A tryptophan in a loop marks the binding site on the target, an endonuclease/exonuclease/phosphatase domain-containing protein from Rhodobacterales. The binder is an 82-residue minibinder. Every structure described here, and every gain, loss or tie in binding, is computed rather than measured.

Target sequence: MKIISLNAWGGQVWDALALWLSTLEPDVLCLQEVTRAPVPSPEWLRYVDPFRDLAQRADLFGDVSNLLPDHQAVFAPATRGTLVHADGVAVPSEHGLGMWVRRELALTQIAQGFVHGTFRPDGWGPEPVPRTMQVAQVTDPATDAHVCVGHFHGLRDPAGKGDTPARDAQTERAIQVFQRVWDGHAPAVLAGDFNLLPGSAAFPRFREVGLHDLIAHHGITDTRTVLYEKDQRFADYMLVSAGLLGAGFDVPAEPVVSDHRALILTT

Starting binder: ERKFKIYLERLSDGRIHAIVYEVDKDGEVILVKEFYVESFDELNEHIAELLGVDLEELKRDQEDLRKAFEAGKQWNIYIKLP

Co-folded model of the target and the binder:
């Protein structure tokens, strides 16, 4: 089984991302920073504030679903706000998470829950902005074997990437949401852009419930690509149940499809 | 001061894939554009149009990048704008 996590950067480098996804053949694909167009929209919209005017895929969720016609898909919104049309008009836009699962596999349980804040129907609101989580029990009907797969996008705290009360609460919420699906014994994968440093207290806490950090296990030193200009190179993690520690794990620097690297587990 | 950076790769079909991006003073990416071109000259035409700079001045400033890329090296370079 091929399980992939990527902060997709809203599809900023869509052509490269689309080419890579077309060849990837994932069993489970987890994307963070996914846009969804709740109404018909142009292909591109703009994120505009006093400091930037950044192109955004209007419907990255739809775009990836179209590339993966043999996958079933679930979107989990953190917020519904607006982006800007090329003519300056505000257009509805949702931001959140997407999960794509190969059609031959069954989604036998699904949960969503917030790891920070609650759904905001009026844009992002104040920092730290809302962050949600998806979890699914993925079952192979041919063997009756299953794996619990979850992912979340960790909060950005204005204090930086160190431990904070908000991040401690996020870790507890992530465990609670994950355990709505995971029995503590089946094979498990919890991935995403956690926005944590490797020394975070979150990782001993995850290990206490049986989730082990593959970044540390494999001595990975960078989860960013060359498109990320800052010195802090860790953001993305894949935690696994003990039986999956020996699985194939890859964090490819190339092709460059985001400012984050993909995390690829092969079981 | 505006800073632009270029990531380059040569594709198996011989084309050049370029990702041109601008960073702010804090290192946040604030603009991203992809190009698929047949040559470095075509790339410089697109970059000059994107950034609103003189094409011939850009060609001079990018000559070292062109030579390194054609020698099989890949690297990023900052472009300073007026």
């Amino acid at each position: 089984m091929k399980i992939i996590s990527l902060n997709a950067w809203g599809g900023q480098v869509w052509d490269a991302l689309a080419l890579w996804l077309s060849t990837l053949e994932p069993d489970v694909l987890c994307l963070q920073e996914v846009t969804r167009a709740p109404v018909p929209s142009p292909e591109w919209l703009r994120y505009v504030d006093p400091f930037r005017d950044l192109a955004q895929r209007a419907d990255l969720f739809g775009d990836v679903s179209n590339l993966l016609p043999d996958h079933q898909a679930v979107f989990a919104p953190a917020t519904r706000g607006t982006l800007v049309h090329a003519d300056g008009v505000a257009v509805p836009s949702e931001h959140g998470l997407g999960m794509w699962v190969r059609r031959e596999l069954a989604l036998t349980q699904i949960a969503q829950g917030f790891v920070h804040g609650t759904f905001r129907p009026d844009g992002w609101g104040p920092e730290p902005v809302p962050r949600t989580m998806q979890v699914a029990q993925v079952t192979d009907p041919a063997t009756d074997a299953h794996v619990c797969v979850g992912h979340f996008h960790g909060l950005r705290d204005p204090a930086g990437k160190g431990d904070t009360p908000a991040r401690d609460a996020q870790t507890e919420r992530a465990i609670q949401v994950f355990q709505r699906v995971w029995d503590g014994h089946a094979p498990a994968v919890l991935a995403g852009d956690f926005n944590l440093l490797p020394g975070s207290a979150a990782f001993p806490r995850f290990r206490e419930v049986g989730l082990h950090d593959l970044i540390a296990h494999h001595g990975i030193t960078d989860t960013r690509t060359v498109l990320y200009e800052k010195d802090q190179r860790f953001a993305d993690y894949m935690l696994v149940s003990a039986g999956l520690l020996g699985a194939g794990f890859d964090v490819p620097a190339e092709p460059v499809v985001s400012d984050h690297r993909a995390l690829i587990l092969t079981t | 001061e505006r800073k632009f950076k270029i990531y380059l790769e040569r594709l198996s079909d011989g084309r050049i894939h370029a990702i041109v991006y601008e960073v702010d003073k804090d290192g946040e990416v604030i603009l991203v554009k992809e190009f698929y071109v047949e040559s470095f000259d075509e790339l410089n035409e697109h970059i000059a149009e994107l950034l609103g700079v003189d094409l011939e001045e850009l060609k001079r400033d990018q000559e070292d990048l062109r030579k390194a890329f054609e020698a099989g090296k890949q690297w990023n370079i900052y472009i300073k704008l007026p």

The starting binder meets the target with three strands and a loop. Its V29 and V32 rest against that tryptophan, target W9, while its Y7, I19 and Y21 cover target V13, V226, L227 and V256.

## E49A

If we introduce E49A, predicted binding holds about steady. Binder position 49 lies in the first helix, where neither glutamate nor alanine keeps a contact with the target. The starting design remains the running best.

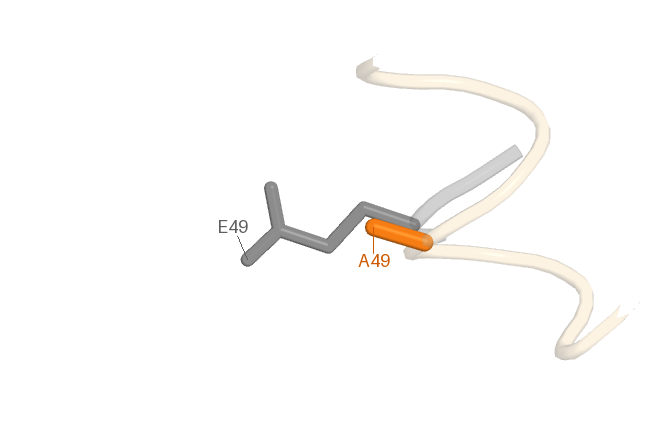
E49A, with no target residue near enough to draw; close-ups show the old side chain in gray, the new in orange and target residues in blue. These views use one predicted model apiece and draw its polar contacts as dashes; a bond that most other predictions lack is treated as absent in the text.

## E34M

For E34M, the prediction is sharply reduced binding. On the binder's third strand, E34 lies against target V13 and D15 and hydrogen-bonds to the backbone of W14, D15 and A16. The mutant cannot be placed reliably on the target. A carboxylate suits the exposed amides at the start of a helix, and losing those bonds probably outweighs any relief from the like charge of D15.

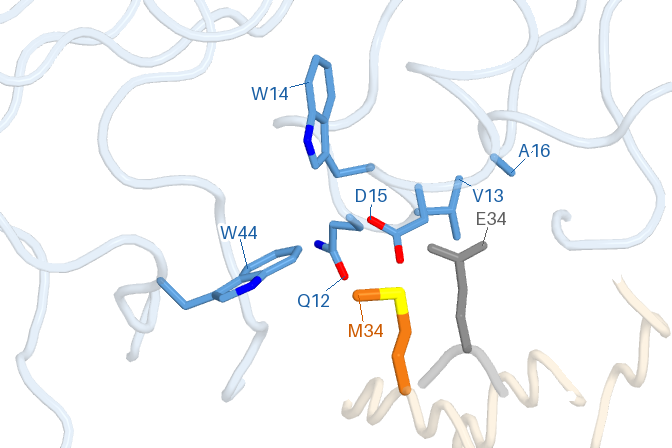
E34M, with target Q12, V13, W14, D15, A16 and W44.

## L31G

L31G gives a worse predicted binder. L31, on the binder's third strand, only grazes target L54, and glycine makes no lasting contact. So small a loss explains little; glycine may instead loosen the strand.

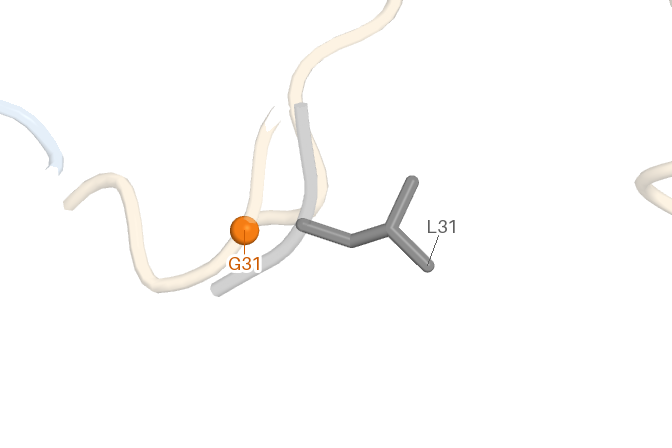
L31G, with the old binder overlaid on the new pose and no target residue within drawing range.

## K5R

With K5R, the mutant is modelled as a far looser binder than the running best. K5, on the binder's first strand, lies along target E229 and forms a salt bridge with it. Arginine keeps the charge, yet no dependable complex emerges, suggesting that its larger, flat end fits poorly here.

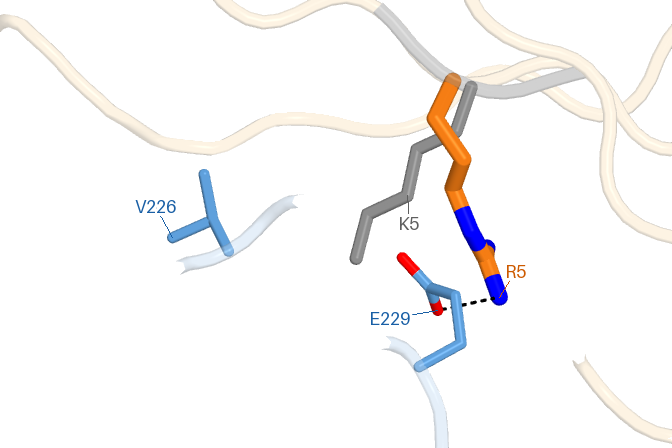
K5R, with target V226 and E229.

## G27Y and E28D

When G27Y and E28D enter the binder together, predicted affinity falls. In the binder's loop, G27 skims target E229 and K230, while E28 rests on K230 and forms salt bridges with it and target R156. The mutant sits differently, with Y27 against target R52 and the shorter D28 retaining the salt bridges but not the packing. Neither swap can be blamed alone.

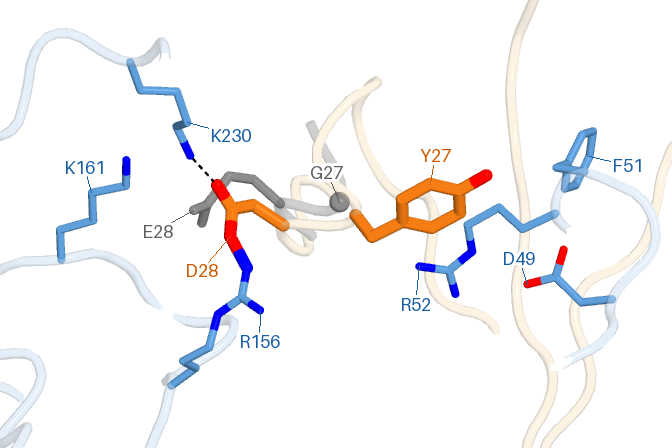
G27Y and E28D, with the old binder overlaid on the new pose, among target D49, F51, R52, R156, K161 and K230.

## I30L and Y36I

According to the prediction, the mutant with I30L and Y36I binds better than the running best. Both swaps lie on the binder's third strand. I30 rests on target R52, whereas L30 lightly brushes the stretch from F51 to L54. I36 keeps the tyrosine's contact with target D15, and binder H17 gains one with target A16. The sheet may settle more comfortably, though the two contributions cannot be separated. Both swaps are carried forward.

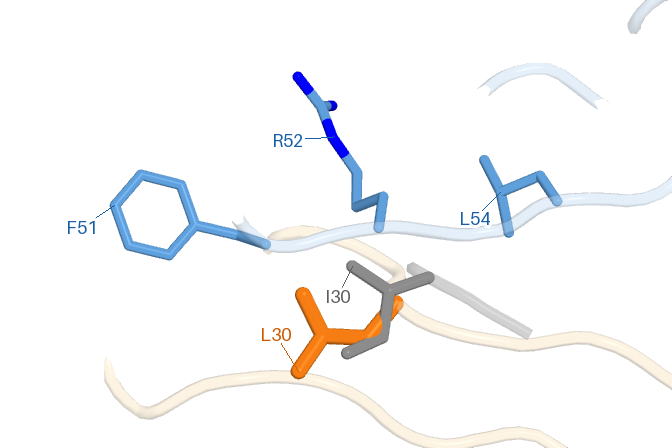
I30L, with target F51, R52 and L54.

## Y7R and I19Q

If we introduce Y7R and I19Q, we see much looser predicted binding. Binder Y7, on the first strand, covers target V226 and V256 and hydrogen-bonds to E254, while binder I19, on the second, meets target V13 and L227. The mutant shifts position, leaving R7 against target P126 and Q19 without a stable partner. Polar side chains probably suit this hydrophobic patch poorly, but their separate effects are unknown.

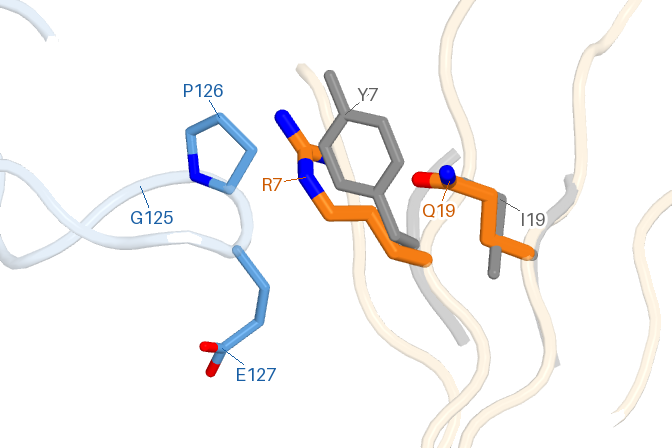
Y7R and I19Q, with the old binder overlaid on the new pose, near target G125, P126 and E127.

## E9F

The predicted call for E9F is greatly reduced binding. E9, on the binder's first strand, sits near the like charge of target E254. Phenylalanine removes that repulsion, yet the mutant finds no convincing placement. Its ring may be too bulky for the neighbouring target loop.

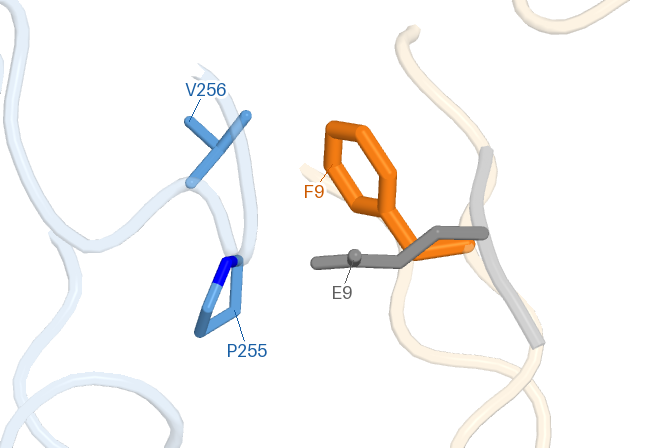
E9F, overlaid on the earlier design's pose, with target P255 and V256.

## G27L and E28Q

G27L with E28Q makes a worse binder in the model. Binder G27 loses its light contact with target E229 and K230, and binder E28 its salt bridge to K230. In a different arrangement, L27 meets target G88 and forms a backbone hydrogen bond with A90, while Q28 grazes target T82 and A90. Added bulk, lost charge or both could displace the loop.

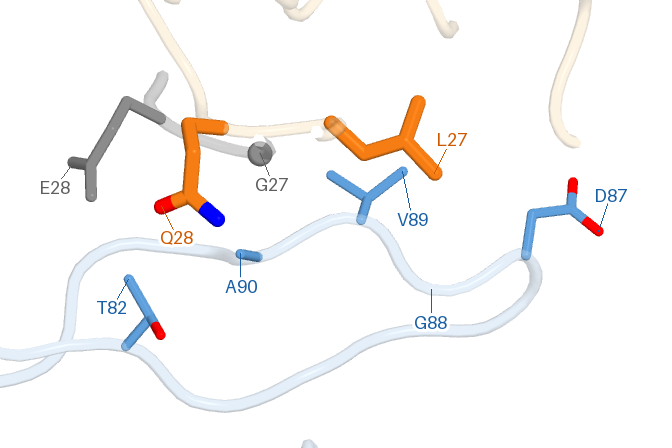
G27L and E28Q, with the old binder overlaid on the new pose, near target T82, D87, G88, V89 and A90.

## E9K and E34Y

The mutant carrying E9K and E34Y is computed to be a far looser binder than the running best. It has no trustworthy docked position. Lysine at binder position 9 could in principle complement target E254, but tyrosine at 34 removes the carboxylate that bonds to the target backbone from W14 to A16. That loss may suffice, as E34M suggests, although E9K could also contribute.

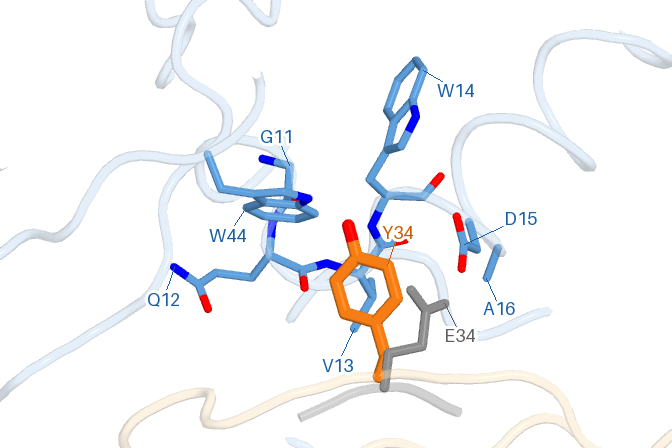
E34Y, overlaid on the earlier design's pose, with target G11 through A16 and W44.

## R15I

When R15I goes into the binder, predicted affinity rises. R15, on the binder's second strand, just reaches target L19, and isoleucine has no persistent target contact. The contacts do not explain the gain, though a beta-branched residue may steady the strand. The swap joins the running best.

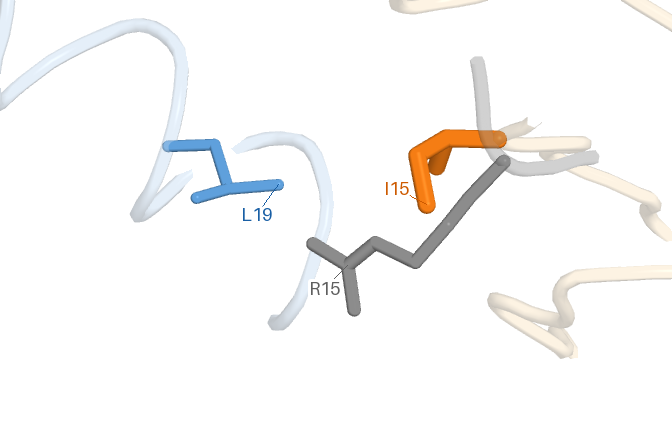
R15I, with target L19.

## G27Y

According to the prediction, the G27Y mutant binds far worse than the running best. Where binder G27 skims target E229 and K230, tyrosine presses against E229, and binder Y21 and V23 lose their packing on that residue. The ring appears to crowd out existing contacts, consistent with the losses in both double mutants that enlarge this position.

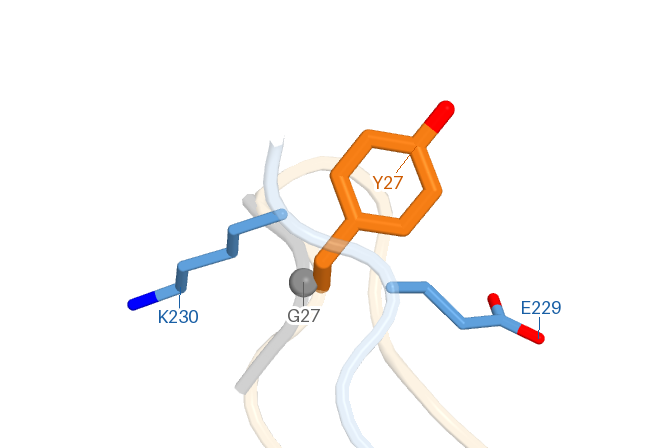
G27Y, with target E229 and K230.

## I19T

If we introduce I19T, modelled binding becomes much looser. Binder I19 nestles among target V13, L227 and V256, whereas the threonine mutant has no well-defined binding mode. Threonine is smaller and more polar, so this result and the earlier mutant containing I19Q both point to a need for hydrophobic bulk here.

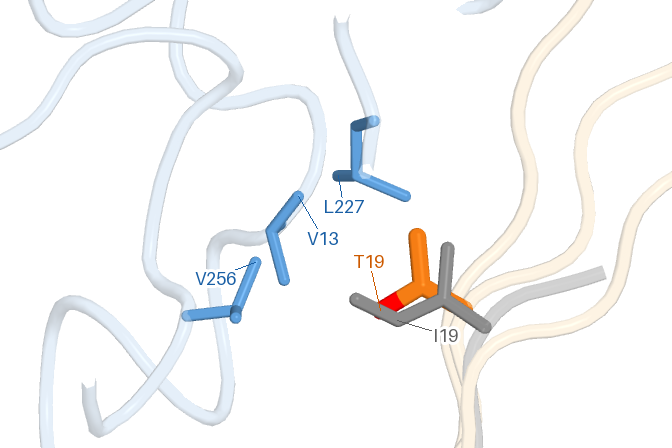
I19T, overlaid on the earlier design's pose, with target V13, L227 and V256.

## E9P

For E9P, the prediction is reduced binding. In the running best, binder E9 now lies against target P255 and hydrogen-bonds to the backbone of V256, despite nearby E254. Proline keeps none of this, and binder I19 loses target V256, although binder H17 gains target D15. Like phenylalanine, proline offers no side-chain hydrogen bond, and it may also distort the strand.

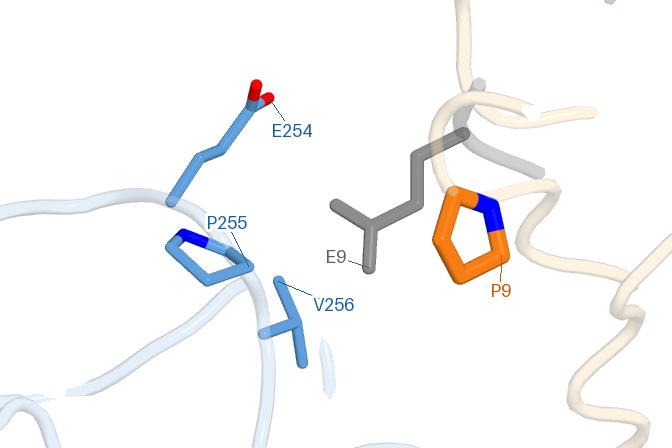
E9P, with target E254, P255 and V256.

## L31Y

L31Y yields a better predicted binder. Leucine grazes target L54, and tyrosine only brushes D53 and L54, so the larger changes lie elsewhere. Binder L30 gains packing on target F51 and a backbone-to-backbone hydrogen bond with D53, and binder E9 settles against target V256. Binder Y21 loses its packing on target E229 but keeps its hydrogen bond. Tyrosine may help the third strand pair with the target's strand, which glycine would be less able to do. The swap is kept.

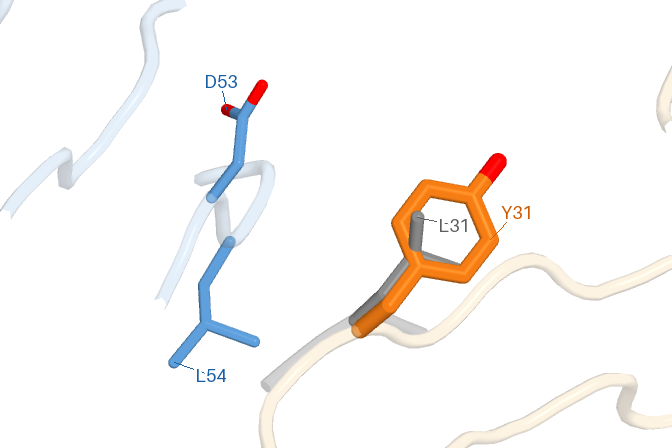
L31Y, with target D53 and L54.

## What the target wants

The best design overall carries R15I, I30L, L31Y and Y36I. It is predicted to bind far better than the start, with a confidently modelled interface.

Final binder: ERKFKIYLERLSDGIIHAIVYEVDKDGEVLYVKEFIVESFDELNEHIAELLGVDLEELKRDQEDLRKAFEAGKQWNIYIKLP

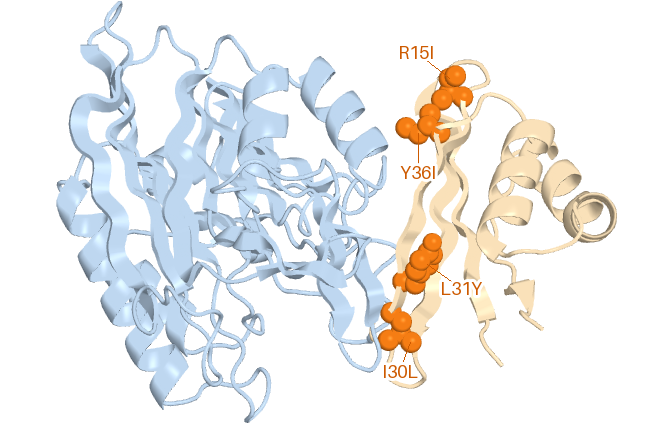
The final complex, with the target in pale blue, the binder in pale orange and the side chains that differ from the start as orange spheres.

The predictions favor a sheet with a hydrophobic centre and specific polar contacts around it. Binder Y7 and I19 cover target V226, L227 and V256, while binder V29 and V32, never varied, cover target W9. Around these, the binder does best with glutamate at 34 for the backbone of target W14 to A16, lysine at 5 for target E229, and glutamate at 9 for the backbone of target V256. Its loop favors glycine at 27 and perhaps glutamate at 28 for target K230, though position 28 is never changed alone.

The predicted gains come from the margins of the interface: isoleucine at binder position 15, tyrosine at 31, and leucine at 30 together with isoleucine at 36. The predictions argue against polar residues in the hydrophobic centre, bulk at 27, glycine at 31 and arginine at 5, and against replacing binder E9 or E34 merely because a like charge lies nearby.